Sequence changes in a minibinder directed at a head-tail adaptor protein

The binder covers a surface of the head-tail adaptor protein that runs from the N-terminal helix, across several β-strands, to a short helical turn rich in tyrosine. Aromatic and aliphatic side chains lie there among polar and charged ones. The 73-residue starting design meets this surface mainly through its second and third helices. All structures and binding effects described here are computed, and none is measured.

Target sequence: MTNTLNGWEVPLTLKRIKQSIIDGDSVKTEEIINFQGVFQPLRDDQLQFKPEGQRSWSWYWIHAKAGTLNLQTQDKIEFQGTRYKVMSVKDYSLYGYIEYQVILDYE

Starting binder sequence: QPPPSLSTIFDRIRRAFREKMKGEKPNPPPYPLHYFFEILLEALKENGVDPSDPEVAKRARELLEELLKEFLQ

Modelled complex:
């Protein structure tokens, strides 16, 4: 498996809350998974398509290899001590990649 | 005349992509991958290539990797 984006990818961390039932009780656990992805800011021509109240948010693309990790909307991603929230997923698995859009998450 | 082979189609796509990018200069940050993916997807559609065909998918990935090495330094 060739990593053509080697040198462009940065380490990212998925933090996902899972709920399960243990002895009849709802229990929350946090799943932590490290992965590699390309982290790029959205350009103005993409931001203009956002609803007016969202255009001033800090939006980024994350590109990751398909089949290694499937992020879902509302998943939290940490990068260099800052947290981001997954807002959308676009399937470029034809090329072997998935494209995510994330926003800076202050919470 | 017989329809062009996949190899011929992908050679055309490679040349068309390089012509489109010929005047582009590297900028900081690097050119967004989103645009690379969309340009190639449009080229596949224009040539009537079925992306669900496993051989098409293989060639598209190979071409993308070739172009990324060339244009994203």
């Amino acid at each position: 498996m060739t990593n053509t984006l080697n040198g462009w990818e940065v380490p990212l961390t998925l933090k996902r809350i899972k709920q399960s039932i243990i002895d009849g009780d709802s229990v929350k656990t946090e799943e932590i998974i490290n992965f590699q992805g390309v982290f790029q800011p959205l350009r103005d021509d993409q931001l203009q398509f956002k609803p007016e109240g969202q255009r001033s948010w800090s939006w980024y693309w994350i590109h990751a290899k398909a089949g290694t990790l499937n992020l879902q909307t509302q998943d939290k991603i940490e990068f260099q001590g800052t947290r981001y929230k997954v807002m959308s997923v676009k399937d470029y698995s034809l090329y072997g990649y998935i494209e995510y859009q994330v926003i800076l998450d202050y919470e | 005349q017989p329809p062009p082979s996949l190899s011929t189609i992908f050679d055309r796509i490679r040349r068309a992509f390089r012509e489109k990018m010929k005047g582009e200069k590297p900028n900081p940050p690097p050119y967004p991958l989103h645009y690379f993916f969309e340009i190639l997807l449009e080229a596949l559609k224009e040539n009537g290539v079925d992306p669900s065909d496993p051989e098409v998918a293989k060639r598209a990935r190979e071409l993308l990797e070739e172009l990324l090495k060339e244009f994203l330094q």

Each mutant is made from, and compared with, the parent sequence, meaning the best design up to that point. Target residues are identified as such; all others belong to the binder.

(1) Applied to the starting design, Ala57Val strongly favors predicted binding. Ala57, in helix 3, only grazes target Leu94, whereas valine makes light contact with both Leu94 and Tyr95 of the target. Elsewhere, Leu33 gains contact with target Tyr97 and Leu41 with target Tyr92, while Pro30 leaves target Trp8. A branched nonpolar side chain may better fill the space beside the target's helical turn, although the local difference is small for so large an effect. This mutant becomes the parent sequence.

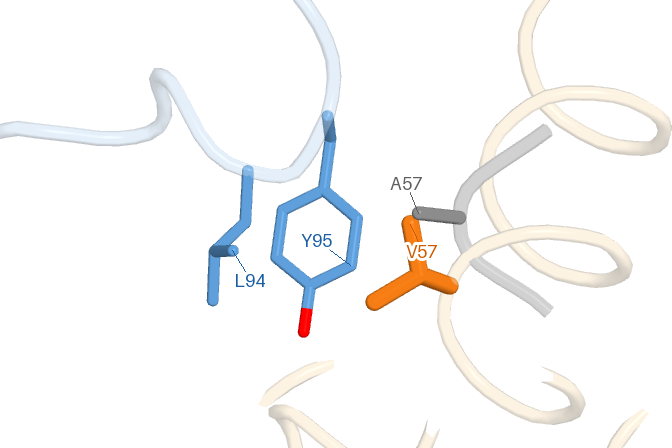
Ala57Val beside target Leu94 and Tyr95, with the old side chain in gray, the new one in orange and target residues in blue. In every panel, a dashed line is a polar contact in that particular model; some don't hold up in repeat predictions, and the text doesn't count them.

(2) On this prediction, Val57Lys would make binding weaker. Lysine lies more fully against target Leu94 but gives up valine's light contact with target Tyr95, and Leu33 separates from target Tyr97. A long, charged side chain probably suits this hydrophobic spot less well than a compact nonpolar one. Val57 is retained.

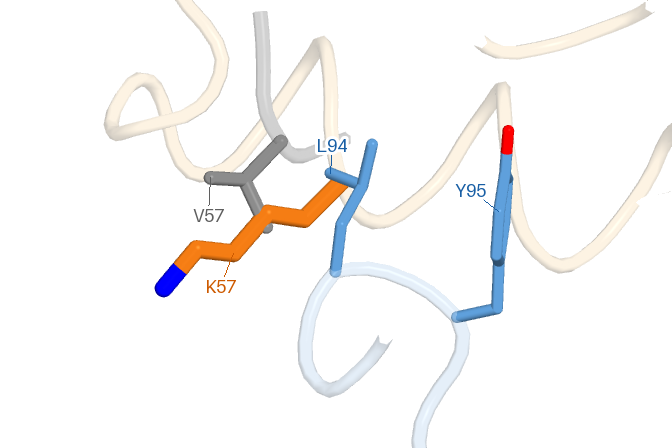
Val57Lys with target Leu94 and Tyr95.

(3) The effect of Pro29Asn + Ser52Val is to lower predicted affinity. Pro29, in helix 2, makes a backbone hydrogen bond to target Gln40, while asparagine only brushes target Trp8 and Gln40. In a loop, Val52 sits closer against target Leu94 than serine does. Pro28 also loses its backbone hydrogen bond to target Arg43, which forms a salt bridge with Glu24 instead. The lost bonds may outweigh the added contacts, but the two changes are not tested separately. Neither is kept.

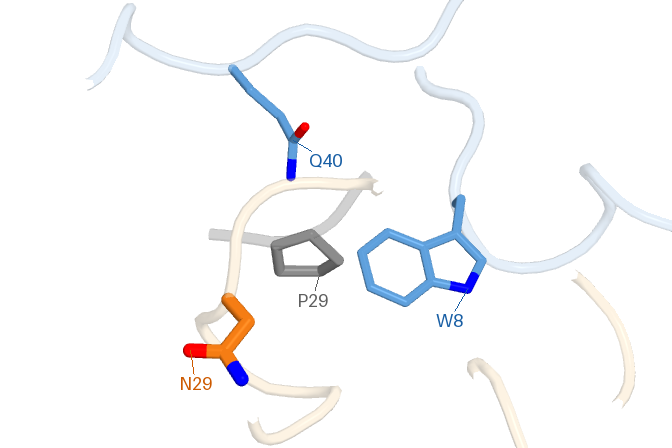
Pro29Asn with target Trp8 and Gln40.

(4) Against the parent sequence, Pro29Gln + Pro30Ala + Phe37Asn + Leu40Phe is predicted to bind far more weakly. In helix 2 of the parent, Pro29 bonds to target Gln40, Pro30 lies near it, Phe37 rests on target Tyr92, Tyr95 and Tyr97, and Leu40 meets target Tyr95. The mutant cannot be placed reliably on the target, so there are no new contacts to explain the loss or assign it to one change. The parent stands.

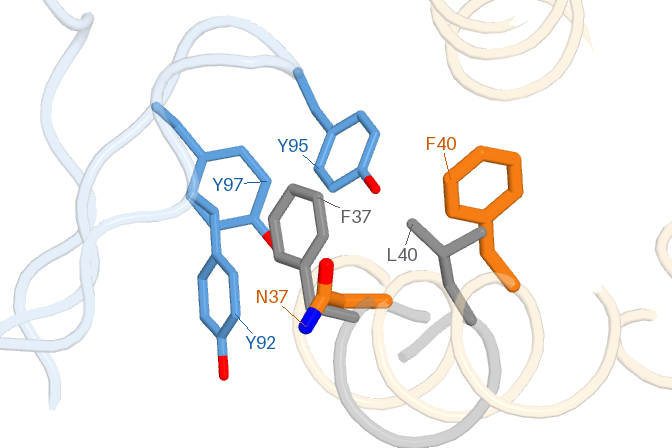
Phe37Asn + Leu40Phe with target Tyr92, Tyr95 and Tyr97.

(5) Applied to the parent sequence, Leu33Asn disfavors predicted binding. Leu33, in helix 2, is seated against target His63 and Tyr97; asparagine makes only marginal contact with these and with target Leu5. The two side chains are similar in size, which suggests that a polar amide is a poor substitute for leucine's hydrocarbon surface against these rings. Leu33 is retained.

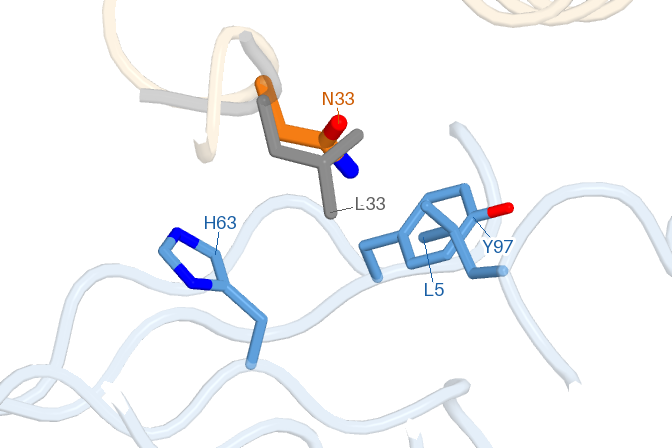
Leu33Asn with target Leu5, His63 and Tyr97.

(6) As modelled, Asn27His + Glu65Asp would weaken binding. Loop position 27 stays at the fringe of target Arg43 with either side chain. Glu65, in helix 3, lies along target Met1, but aspartate scarcely reaches target Met1 and Thr4. The shorter side chain may loosen this edge of the interface, though a contribution from His27 cannot be excluded. Both changes are discarded.

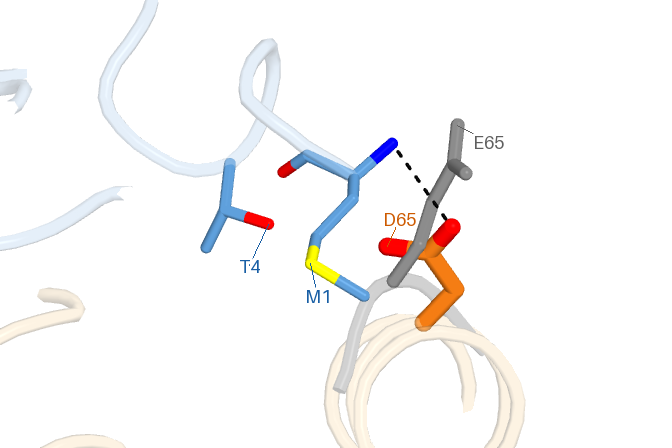
Glu65Asp with target Met1 and Thr4.

(7) In this binder, Leu33Phe + Phe37Leu + Leu64Glu + Glu65Arg sharply lowers computed affinity. Phe33 keeps target Tyr97 but exchanges target His63 for Thr4 and Leu5. Leu37 holds target Tyr92 and Tyr95 and loses Tyr97. In helix 3, Leu64 rests against that same tyrosine, which Glu64 hardly touches, and Arg65 trades target Met1 for a faint contact with target Thr2. Reduced cover of target Tyr97, with a carboxylate brought near it, is one plausible cause. The parent is unchanged.

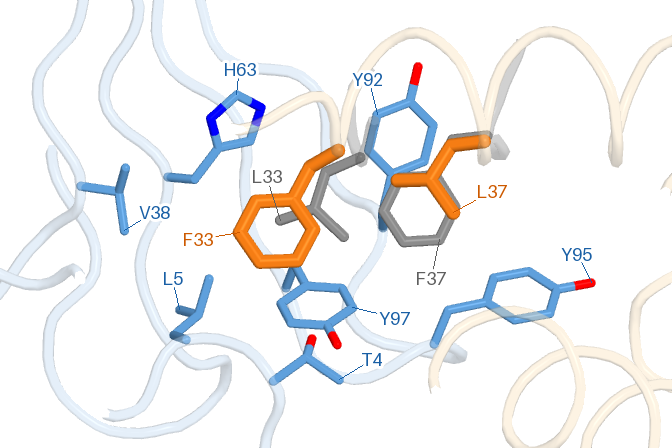
Leu33Phe + Phe37Leu with target residues including Leu5, His63, Tyr92, Tyr95 and Tyr97.

(8) Relative to the parent sequence, Leu33Ser + Leu68Val is much weaker in predicted binding. Serine loses target Tyr97 and only skims target His63 and Thr4, whereas Val68, in helix 3, preserves leucine's contact with target Thr4. The result fits a need for nonpolar bulk at position 33, as mutant 5 suggests, although Val68 may share the cost. Neither change is carried forward.

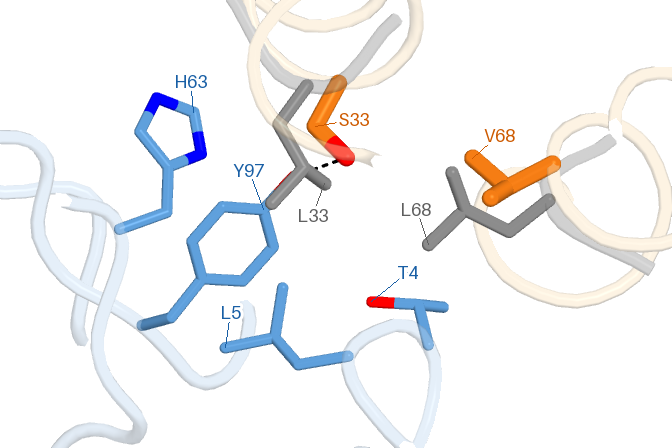
Leu33Ser + Leu68Val with target Thr4, Leu5, His63 and Tyr97.

(9) Introduced into the parent sequence, Leu33Phe + Ala60Ser disfavors modelled binding. Phe33 meets target His63 and Tyr97 as leucine does, and Ser60, in helix 3, meets target Tyr95 as alanine does. Elsewhere, Glu65 loses target Met1. The local contacts do not explain the decline; an ill-fitting ring at position 33 or a partly buried hydroxyl at position 60 could contribute. The parent is kept.

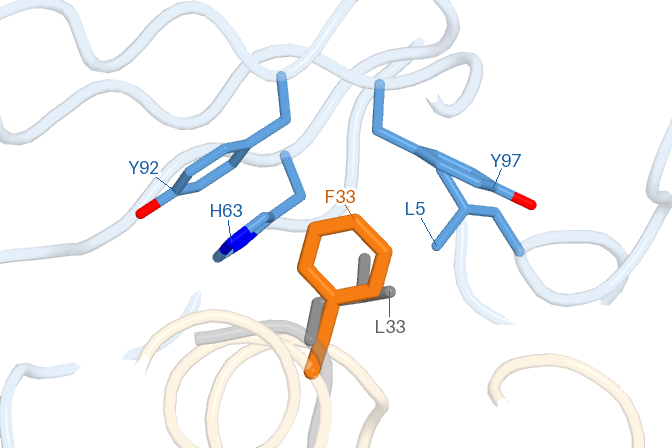
Leu33Phe with target Leu5, His63, Tyr92 and Tyr97.

(10) On this prediction, Leu40Pro + Leu64Val would leave binding about the same. Proline keeps little of leucine's contact with target Tyr95, while position 64 switches from target Tyr97 to Tyr95. The binder shifts, bringing Pro30 onto target Trp8 and Pro32 onto target Arg43, but drawing Leu33 off target Tyr97. Gains and losses appear to cancel, even though proline usually strains a helix. The mutant is not adopted.

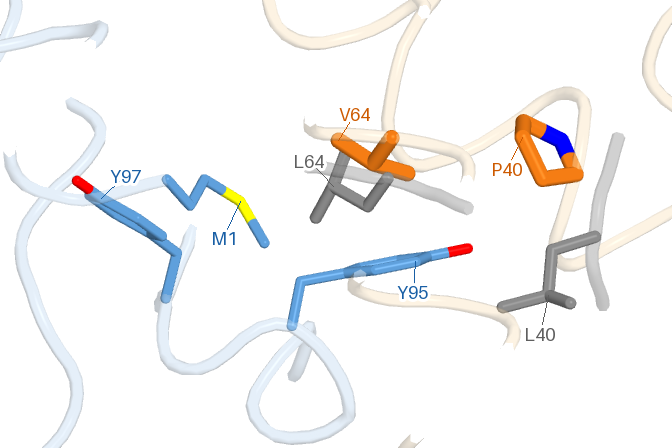
Leu40Pro + Leu64Val with target Met1, Tyr95 and Tyr97.

(11) The effect of Leu40Val is to lower expected affinity. Leucine reaches target Tyr95, but the shorter valine has no persistent target contact, and Glu65 loses target Met1. The lost reach may matter here because nothing offsets it, whereas in mutant 10 the binder shifts and Val64 takes up contact with that tyrosine. Leu40 is retained.

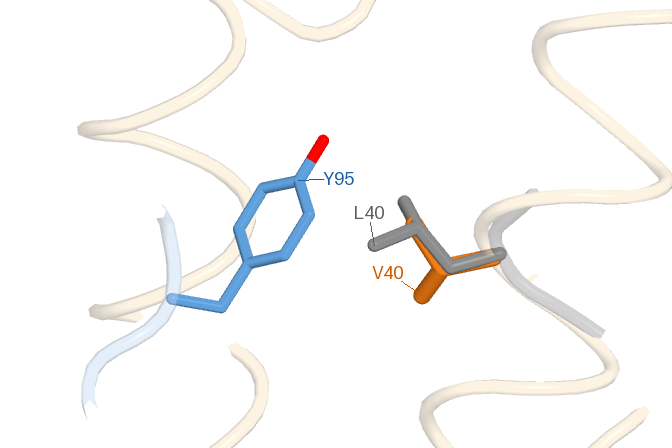
Leu40Val with target Tyr95.

(12) Compared with the parent sequence, Phe37Leu + Leu64Met + Glu65His + Lys69Arg is predicted to bind more weakly. Leu37 again loses target Tyr97, although Met64 keeps that contact and adds target Tyr95. Further along helix 3, His65 and Arg69 disengage from target Met1 and Thr4, respectively. A looser hold on the target's N-terminal end may contribute, but the four effects cannot be separated. None of the changes is kept.

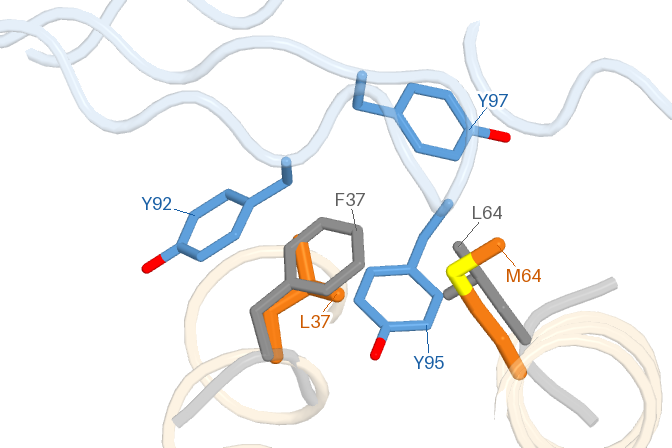
Phe37Leu + Leu64Met with target Tyr92, Tyr95 and Tyr97.

(13) Applied to the parent sequence, Leu33Ala + Leu40Tyr + Ala60Lys + Lys69Arg strongly disfavors predicted binding. In the parent, Leu33 contacts target His63 and Tyr97, Leu40 and Ala60 contact target Tyr95, and Lys69 contacts target Thr4. No dependable bound arrangement emerges for the mutant, so its contacts are unknown. A penalty for shortening Leu33 would agree with earlier mutants, but remains an inference. The parent stands.

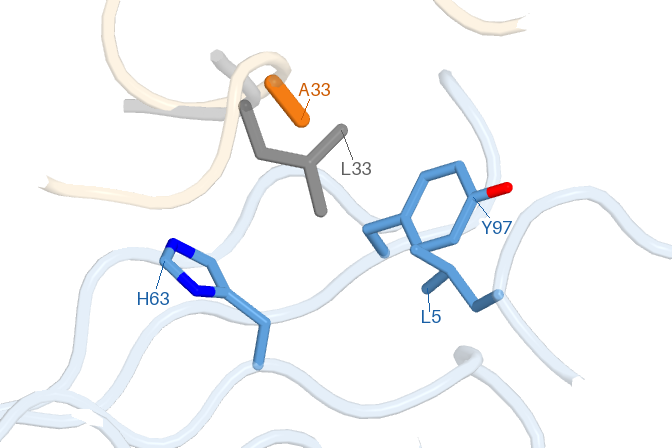
Leu33Ala, with the mutant superposed on the parent's pose, beside target Leu5, His63 and Tyr97.

(14) As computed, Pro26Tyr + Pro28Ala + Ala60Ile + Leu68Thr would make essentially no difference to binding. In the loop before helix 2, Tyr26 reaches target Arg43, whereas Pro26 has no stable partner. Ala28 replaces the backbone bond to target Arg43 with contacts to target Trp8 and Gln40. Ile60 stays against target Tyr95, and Thr68 turns a packing contact with target Thr4 into a hydrogen bond. However, Leu40 leaves target Tyr95 and Leu72 leaves target Trp8, which may balance the gains. The parent is retained.

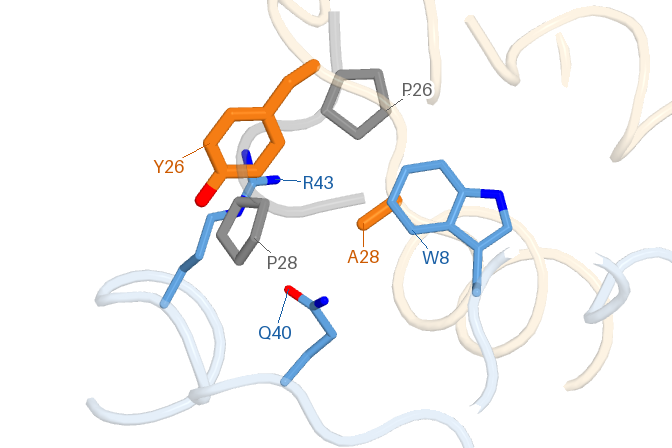
Pro26Tyr + Pro28Ala, with the parent superposed on the new pose, beside target Trp8, Gln40 and Arg43.

(15) In this binder, Asn27Asp + Pro28Gln + Pro29Ala + Phe37Gly raises predicted affinity. Position 27 moves its light contact from target Arg43 to Trp8, Gln28 has no steady partner, and Ala29 loses the bond to target Gln40 and grazes target Arg43. Gly37 gives up phenylalanine's packing against the target tyrosines, but its backbone and that of Leu33 now hydrogen-bond to target Tyr97. Removing the ring may let helix 2 approach more closely, although no mutant isolates this change. Pro26 also gains target Trp8, and Glu24 forms its salt bridge with target Arg43; that bridge appears in many rejected mutants too, so it is unlikely to account for the gain alone. All four changes enter the parent sequence.

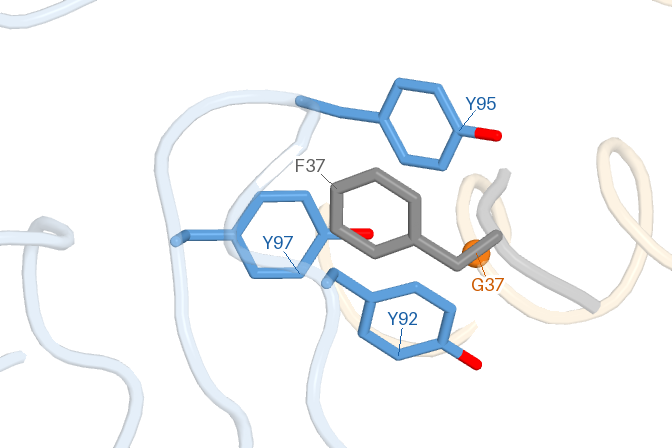
Phe37Gly with target Tyr92, Tyr95 and Tyr97.

(16) Against the new parent sequence, Pro30Ser is stronger in predicted binding. Serine, early in helix 2, keeps the backbone hydrogen bond that Pro30 now makes to target Gln40. It also fits against target Gln40 and Trp61 and hydrogen-bonds to target His63. Nearby, Gln28 gains target Gln40 and Ala29 gains target Trp8 and Val38, while Pro26 and Tyr31 lose contacts. A small hydroxyl-bearing side chain seems suited to this partly polar site, offering a hydrogen bond that proline's ring cannot. Ser30 is carried forward.

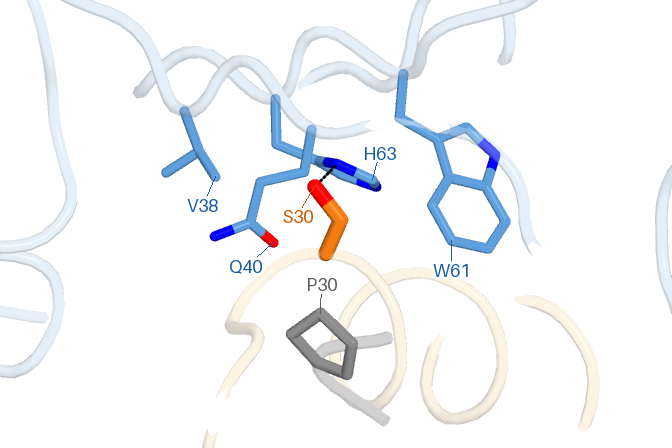
Pro30Ser, with the parent superposed on the new pose, beside target Val38, Gln40, Trp61 and His63.

(17) Applied to the parent sequence, Gln28Tyr + Pro32Ala favors predicted binding. Gln28 lies against target Gln40 and hydrogen-bonds to the backbone of target Pro41. Tyrosine preserves both interactions, and adds contact with target Trp61 and a bond to the backbone of target Arg43. Asp27 also engages target Trp8 and Gln40, while Glu38 loses a salt bridge with target Lys90. Neither residue at position 32 holds a target contact. Tyrosine's combination of ring and hydroxyl plausibly helps, but Ala32 could also act through the shape of helix 2. Both changes are kept.

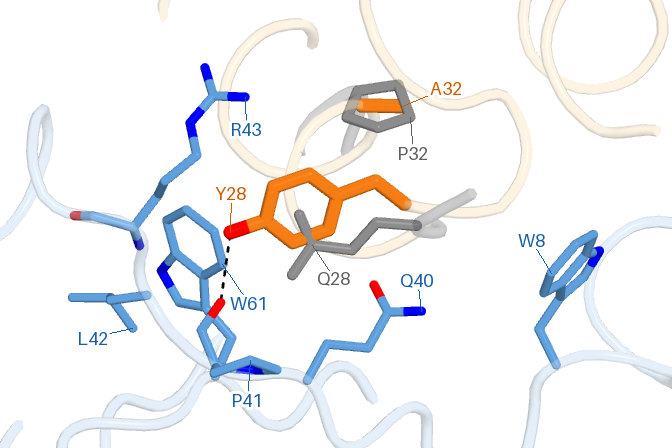
Gln28Tyr + Pro32Ala with target Trp8, Gln40, Pro41, Leu42, Arg43 and Trp61.

Mutant 17 is the best design overall, with a confidently modelled interface and far better predicted binding than the start. It differs from the starting design by Asn27Asp + Pro28Tyr + Pro29Ala + Pro30Ser + Pro32Ala + Phe37Gly + Ala57Val.

Final binder sequence: QPPPSLSTIFDRIRRAFREKMKGEKPDYASYALHYFGEILLEALKENGVDPSDPEVVKRARELLEELLKEFLQ

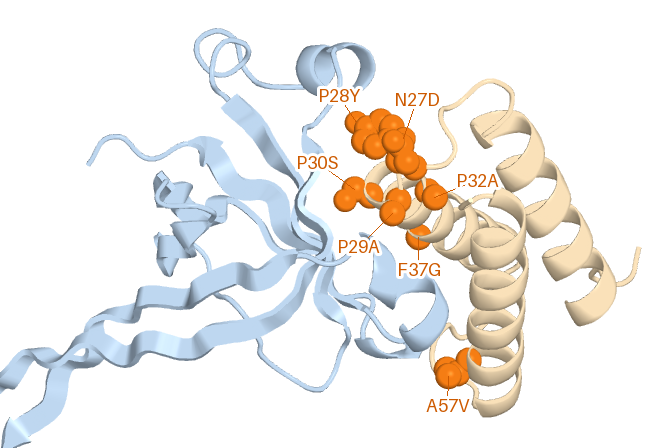
The final complex, with the target in pale blue, the binder in pale orange and side chains that differ from the start as orange spheres.

The predictions favor a binder that surrounds the target's tyrosine-rich patch with aliphatic side chains: Leu33 on target His63 and Tyr97, Leu40 and Ala60 on target Tyr95, Leu41 on target Tyr92, Val57 on target Leu94, and Leu64 on target Tyr97. Single changes support Leu33, Leu40 and Val57 most directly, while positions 60 and 64 tolerate other aliphatic residues in some combinations. Alongside changes at positions 27 to 29, glycine is favored at position 37, where its backbone bonds to target Tyr97.

Around target Gln40, Trp61 and His63, the predictions favor side chains that combine close packing with hydrogen bonding, namely serine at position 30 and, together with Ala32, tyrosine at position 28. They argue against asparagine at position 33, lysine at position 57 and valine at position 40. On the less direct evidence of combined changes, they also disfavor small or aromatic residues at position 33, a negative charge at position 64, and changes at positions 65 and 69 that loosen contact with the target's N-terminal end.